Biochemist: The target is the ribonuclease P protein component from Candidatus Cloacimonadota: MRFITSKREYQEVYINNIKTYGNLFIYLKKKIPEDLFAVGIVVSKKVGNAVIRNRVKRRVKAFMRENVRQHPANLKLVIIAKPEAGTASWQEITSDLKLILRNK

The starting design is an 88-residue minibinder: SEEEREERRQVRILRRAGDQLARDFSRVMRRTPLDERDSIMGDNLIILLNQMDLAAAGLDSEALERLYEEFKQRLREINERIVRRARQ

Here is the predicted structure of the unmutated complex.
């Protein structure tokens, strides 16, 4: 698993994806021919101040590192935080993120 | 170049207009009642807001303008659904 950092790679996913709507996050999935799993995490200012946004981002990254041992090959995933994620508990965040695991 | 300076200027103008749209979006989505369709339409607007941020970072004023107009139209549709339901 690697993280998406380039604007071009984010654009690829925005242009062509399948969406899953969680309570706290929106998941954009794009199948790719390459044998890799790439993840982008988007936390806008609407989620909260910089402290809150960084915490949400760290929690999502921690979940991905700890729980994605058997990742779907050939996938780019963009995880978009909804405003509600800024005040959500760790348990609420992890419960929502489990949606990633269910659609392997 | 002068073309780059003009592009940055256009992006700044559109970003300010987009900030107002994001505030309008927050106001509309806090209204009740929202049905499941309104909620999904709102989530799709969140996606559009993030696409606008990306277009602005890339100094793509044409893409930003298209996204801005699409956002306005979709937000109007959600608001009309909410208003219509409130009258019933």
């Amino acid at each position: 698993m690697r993280f998406i950092t380039s604007k071009r790679e984010y654009q690829e996913v925005y242009i062509n994806n399948i969406k899953t709507y969680g309570n706290l996050f929106i998941y954009l999935k794009k199948k790719i021919p390459e044998d890799l799993f790439a993840v982008g995490i988007v936390v806008s200012k609407k989620v909260g101040n910089a402290v809150i946004r960084n915490r949400v981002k760290r929690r999502v990254k921690a979940f991905m590192r700890e729980n994605v041992r058997q990742h779907p090959a050939n996938l780019k995933l963009v995880i978009i935080a909804k405003p509600e994620a800024g005040t959500a508990s760790w348990q609420e965040i992890t419960s929502d993120l489990k949606l990633i695991l269910r659609n392997k | 170049s002068e073309e780059e300076r003009e592009e940055r200027r256009q992006v700044r103008i559109l970003r300010r207009a987009g900030d107002q749209l994001a505030r309008d979006f927050s106001r509309v989505m806090r209204r009740t009642p929202l049905d499941e369709r309104d909620s999904i339409m709102g989530d799709n607007l969140i996606i559009l807001l993030n696409q606008m941020d990306l277009a602005a970072a890339g100094l793509d004023s044409e893409a930003l303008e298209r996204l801005y107009e699409e956002f306005k139209q979709r937000l109007r549709e959600i608001n009309e659904r909410i208003v219509r339901r409130a009258r019933q």

What does the site look like?

Structural biologist: The binder's second helix lies across the target's hydrophobic strand residues I26, L28, V42 and I80, bordered by tyrosines Y10, Y14 and Y21 and lysines K7, K19, K46 and K82. All structures and changes in binding here are computed, not measured.

Biochemist: Each trial is compared with the best design so far, the parent sequence. Does the I46Y, A57H variant outperform it?

Structural biologist: No, they are predicted to bind alike, so the parent sequence stays. Y46 leaves target I26 but reaches I80 and P83, and hydrogen-bonds to S44 and the A81 backbone. H57 loses alanine's backbone hydrogen bond to target K7, so gains and losses may cancel.

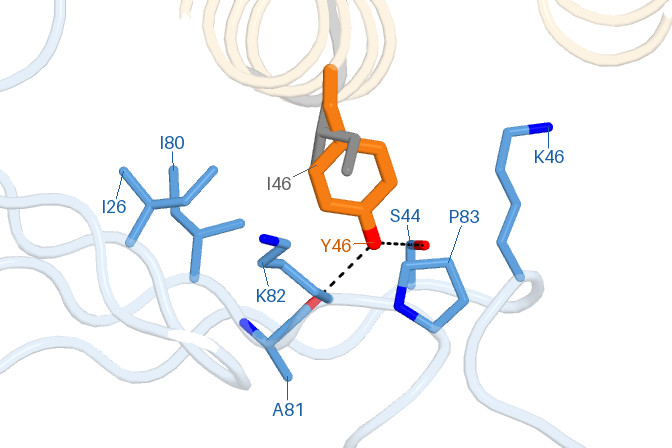
I46Y, with the old side chain gray, the new one orange, and target residues including S44, A81 and P83 blue. Dashes in these pictures mark polar contacts in a single prediction; only those that persist from model to model count as bonds in the text.

Biochemist: Are I46R and I47L together enhancing, neutral or detrimental?

Structural biologist: Strongly detrimental to predicted affinity. The isoleucines cover target I26, with I47 also reaching L28 and I80, whereas the variant cannot be placed reliably. Added charge or altered branching may suit that greasy patch poorly.

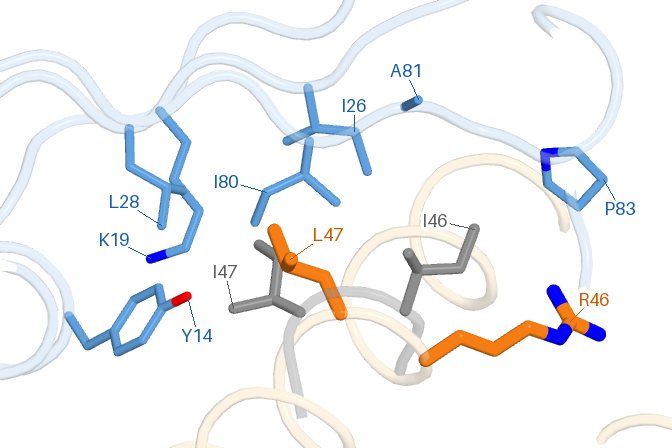
I46R and I47L beside target I26, L28 and I80.

Biochemist: Should L49Y with N50R go into affinity maturation?

Structural biologist: No, the pair is expected to undermine binding. Y49 gives up leucine's contact with target K46. R50 extends beyond target V42 to Y14 and I80, perhaps at the cost of burying a charge.

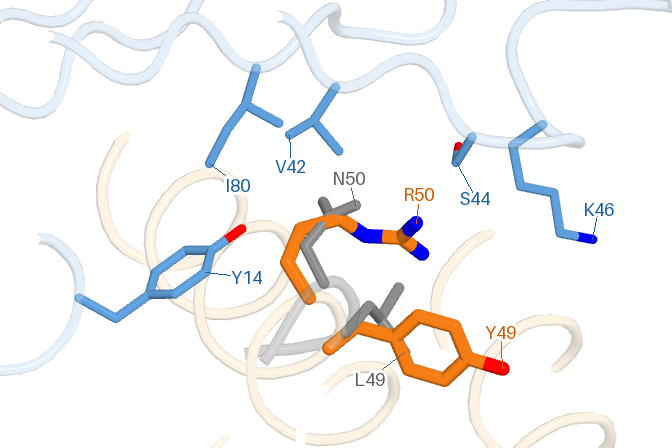
L49Y and N50R near target Y14, V42, K46 and I80.

Biochemist: After N50A and L59I, how well does it bind?

Structural biologist: Better than before, by prediction, and this becomes the parent sequence. Binder position 50 trades target V42 for Y14, while loop position 59 makes no lasting contact either way. Small, helix-friendly alanine may fit better than polar asparagine, though neither swap is tested alone.

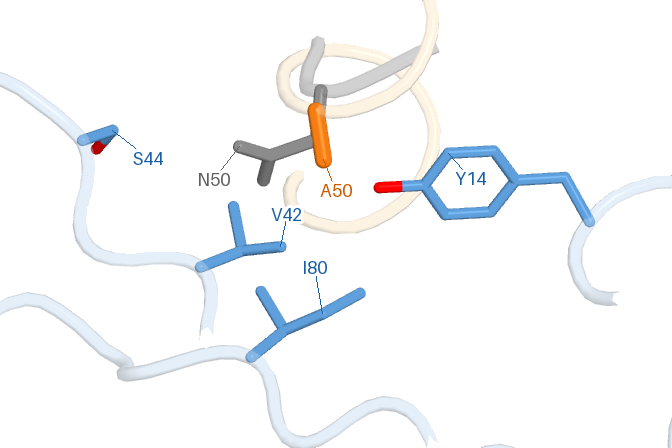
N50A with target Y14, V42 and I80.

Biochemist: True or false: the S26D, I47M variant binds about as well as this parent sequence?

Structural biologist: False; modelled binding is far worse. In the first helix, D26 turns a hydrogen bond with target K46 into a salt bridge. M47 keeps isoleucine's partners and adds target Y21, but binder N44, I46 and A50 each lose a packing contact. Flexible methionine may unsettle its neighbours.

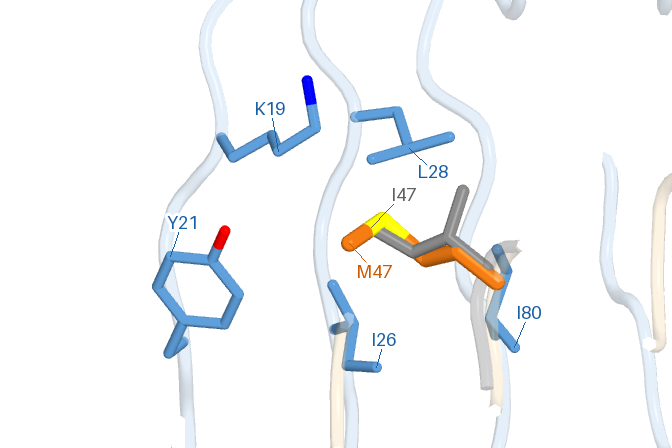
I47M against target Y21, I26, L28 and I80.

Biochemist: Does binding rise after A50L and D53E?

Structural biologist: No, it is predicted to fall sharply. L50 moves from target Y14 to V42 and I80, while binder I47 loses I80, which suggests crowding. E53 loses aspartate's glancing contact with target S44.

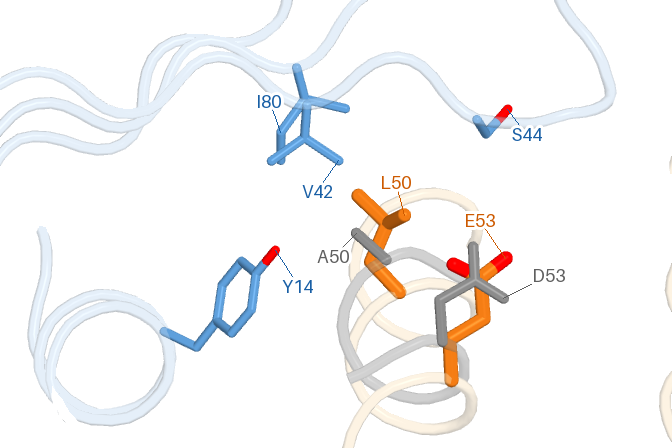
A50L and D53E near target V42, S44 and I80.

Biochemist: Does N44V with L54F outperform the parent sequence?

Structural biologist: No, it underperforms badly in the prediction. Valine cannot keep asparagine's hydrogen bond to target Y21. L54 nestles among K7, Y10, Q11 and Y14 on a target helix, but F54 holds only the tyrosines, and the binder shifts.

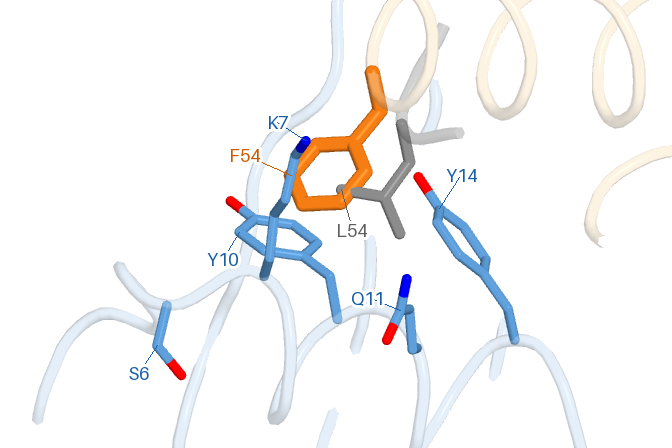
L54F beside target K7, Y10, Q11 and Y14.

Biochemist: How would you classify A50R with D53N?

Structural biologist: As highly detrimental to computed affinity. A50 sits against target Y14 and D53 grazes S44, but the variant has no trustworthy placement to compare. Arginine may simply be too large here.

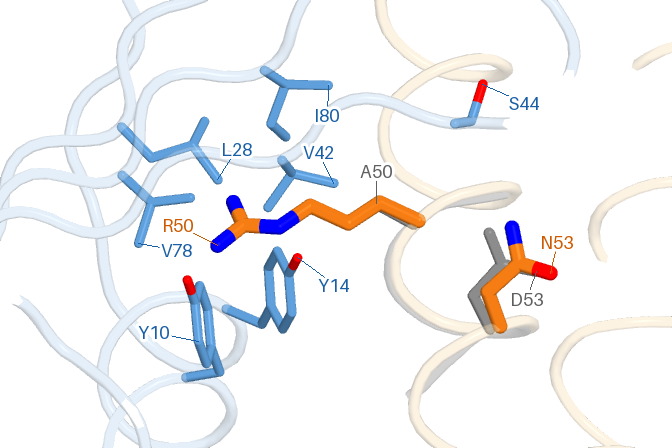
A50R and D53N laid onto the parent sequence's pose, near target Y14, V42 and S44.

Biochemist: Should N44D and I82V be taken forward?

Structural biologist: They are optional; predicted binding seems unaffected, and the parent sequence stays. D44 preserves the packing and hydrogen bond with target Y21, as suits a similarly shaped acceptor. Binder position 82, in the third helix, stays off the interface.

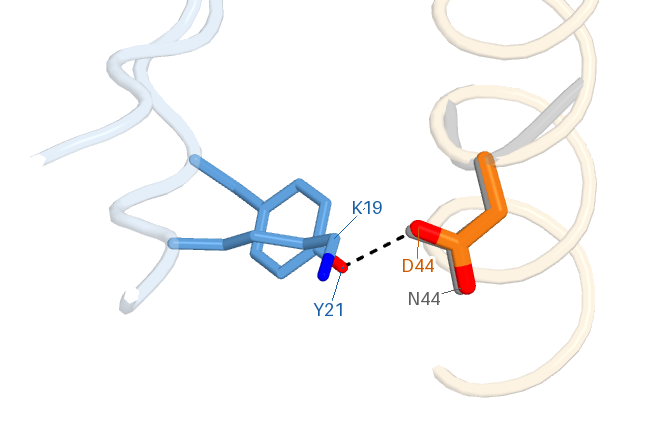
N44D with target K19 and Y21.

Biochemist: How well does it bind after N44D with S39K?

Structural biologist: About as well as before, by prediction, so neither swap is kept. D44 again hydrogen-bonds to target Y21, and neither serine nor lysine at binder position 39 steadily engages the target.

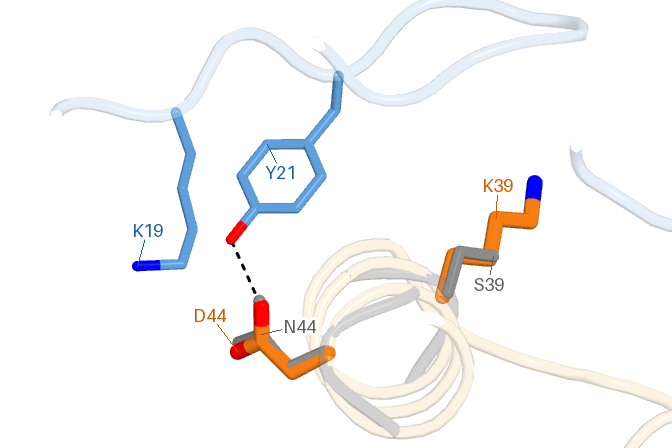
N44D and S39K, shown with target K19 and Y21.

Biochemist: Suppose I claim that D43M with L54S leaves binding about equal.

Structural biologist: False; it is expected to be much weaker. Methionine cannot form D43's salt bridge to target K82, and serine lacks leucine's bulk against target Y10 and Y14. No reliable pose emerges, possibly because both ends of the helix lose their grip.

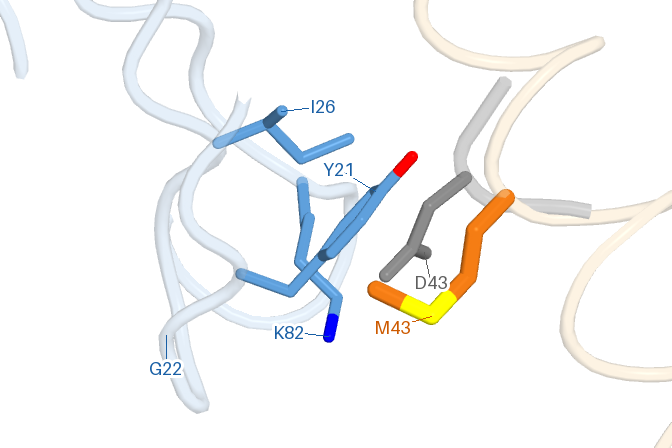
D43M near target Y21, I26 and K82.

Biochemist: Do I46F and A57V raise binding?

Structural biologist: No, modelled binding falls. F46 exchanges target I26 and K82 for P83, and lacks the hydroxyl that tyrosine offers for hydrogen bonding. V57 loses alanine's faint touch on target K7.

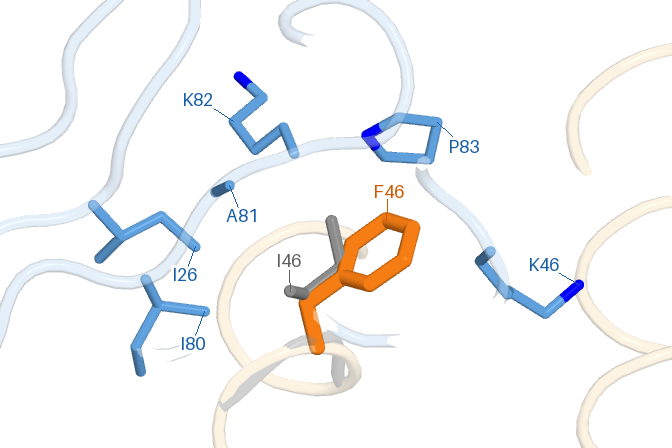
I46F among target I26, K82 and P83.

Biochemist: Does the R15V, D43E variant beat the parent sequence?

Structural biologist: No, it is predicted to bind far worse. Binder position 15 has no steady partner before or after. E43 keeps the salt bridge to target K82 but loses I26, and binder I40 and N44 stop packing against target Y21. Side-chain length may matter as well as charge.

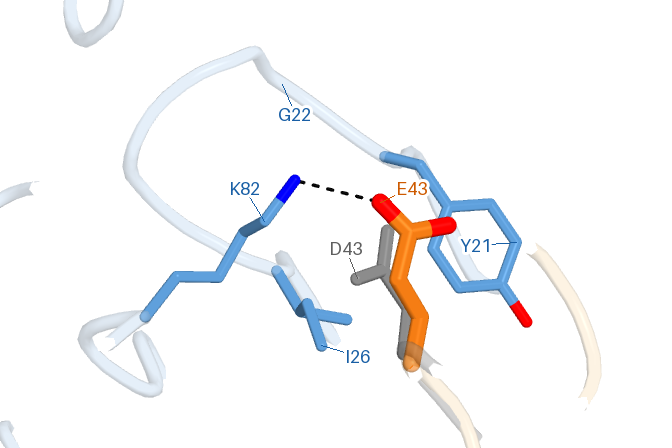
D43E with target Y21, I26 and K82.

Biochemist: Is F25Y with Q51M enhancing, neutral or detrimental?

Structural biologist: Severely detrimental in the prediction. M51 rests on target Y14 as glutamine does, and binder position 25 stays out of steady contact. The binder shifts, but these residues' contacts don't explain why.

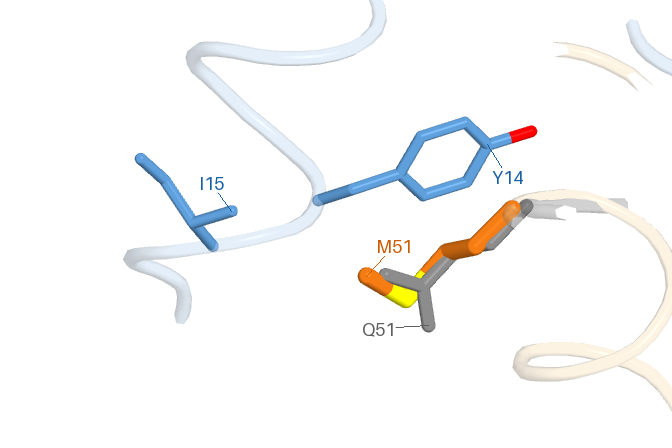
Q51M beside target Y14 and I15.

Biochemist: Do S26T and L54W belong in the maturation round?

Structural biologist: No, together they seem to weaken predicted binding. T26 retains the hydrogen bond to target K46. W54 keeps target K7 and Y10 but loses Q11 and Y14, suggesting that large rings fit this niche less well than leucine.

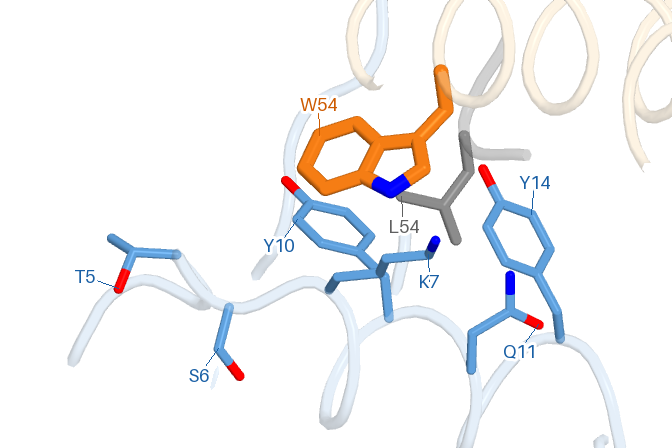
L54W against target K7, Y10, Q11 and Y14.

Biochemist: After Q51M and R66E, how well does it bind?

Structural biologist: Better, the predictions say, and both swaps are kept. M51 still lies on target Y14, and third-helix position 66 makes no steady contact either way. The new contacts come from the binder's first helix: Q10 hydrogen-bonds to target K7 and Q11, and I13 meets Q11. Since Q51M fares so differently alongside F25Y, the accompanying swap seems to matter, and methionine alone cannot take the credit.

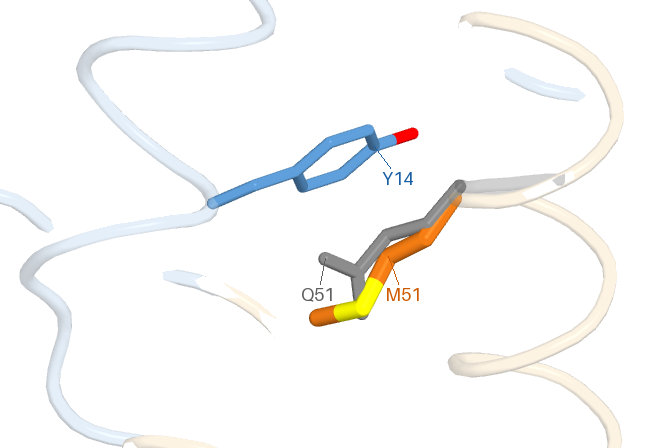
Q51M with target Y14.

Biochemist: Which design is best overall?

Structural biologist: The one carrying N50A, L59I, Q51M and R66E, predicted to bind far better than the start: SEEEREERRQVRILRRAGDQLARDFSRVMRRTPLDERDSIMGDNLIILLAMMDLAAAGIDSEALEELYEEFKQRLREINERIVRRARQ

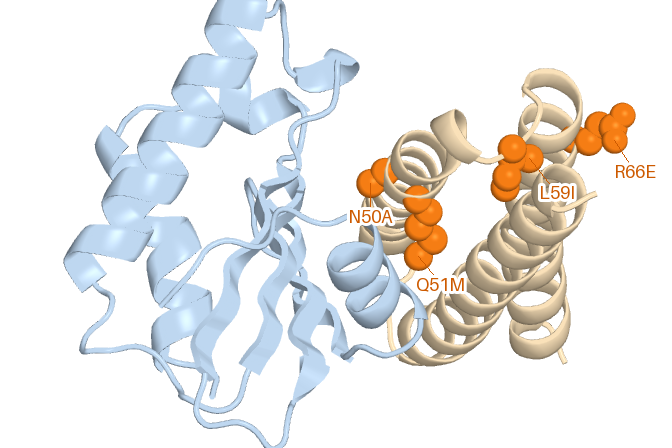
The final complex, with the target pale blue, the binder pale orange, and side chains that differ from the start as orange spheres.

Biochemist: What does this target want from a binder?

Structural biologist: The predictions favor a helix with branched aliphatic side chains: I46 and I47 over the target's hydrophobic strands, L49 against its K46, and L54 against its helix. They favor a small residue at binder position 50, and accept methionine at 51 beside target Y14. At the polar edge, they favor short, acidic D43 for target K82, and asparagine or aspartate at 44 for target Y21. The first helix adds support through Q10 and I13, through R16 and A17 on target I15, and through D24's salt bridge to target K19.

Designs with bulk at 50, aromatics or serine at 54, arginine or phenylalanine at 46, or replacements for D43 or I47 all fare worse in the predictions. Those swaps come in pairs, so each individual warning is an inference.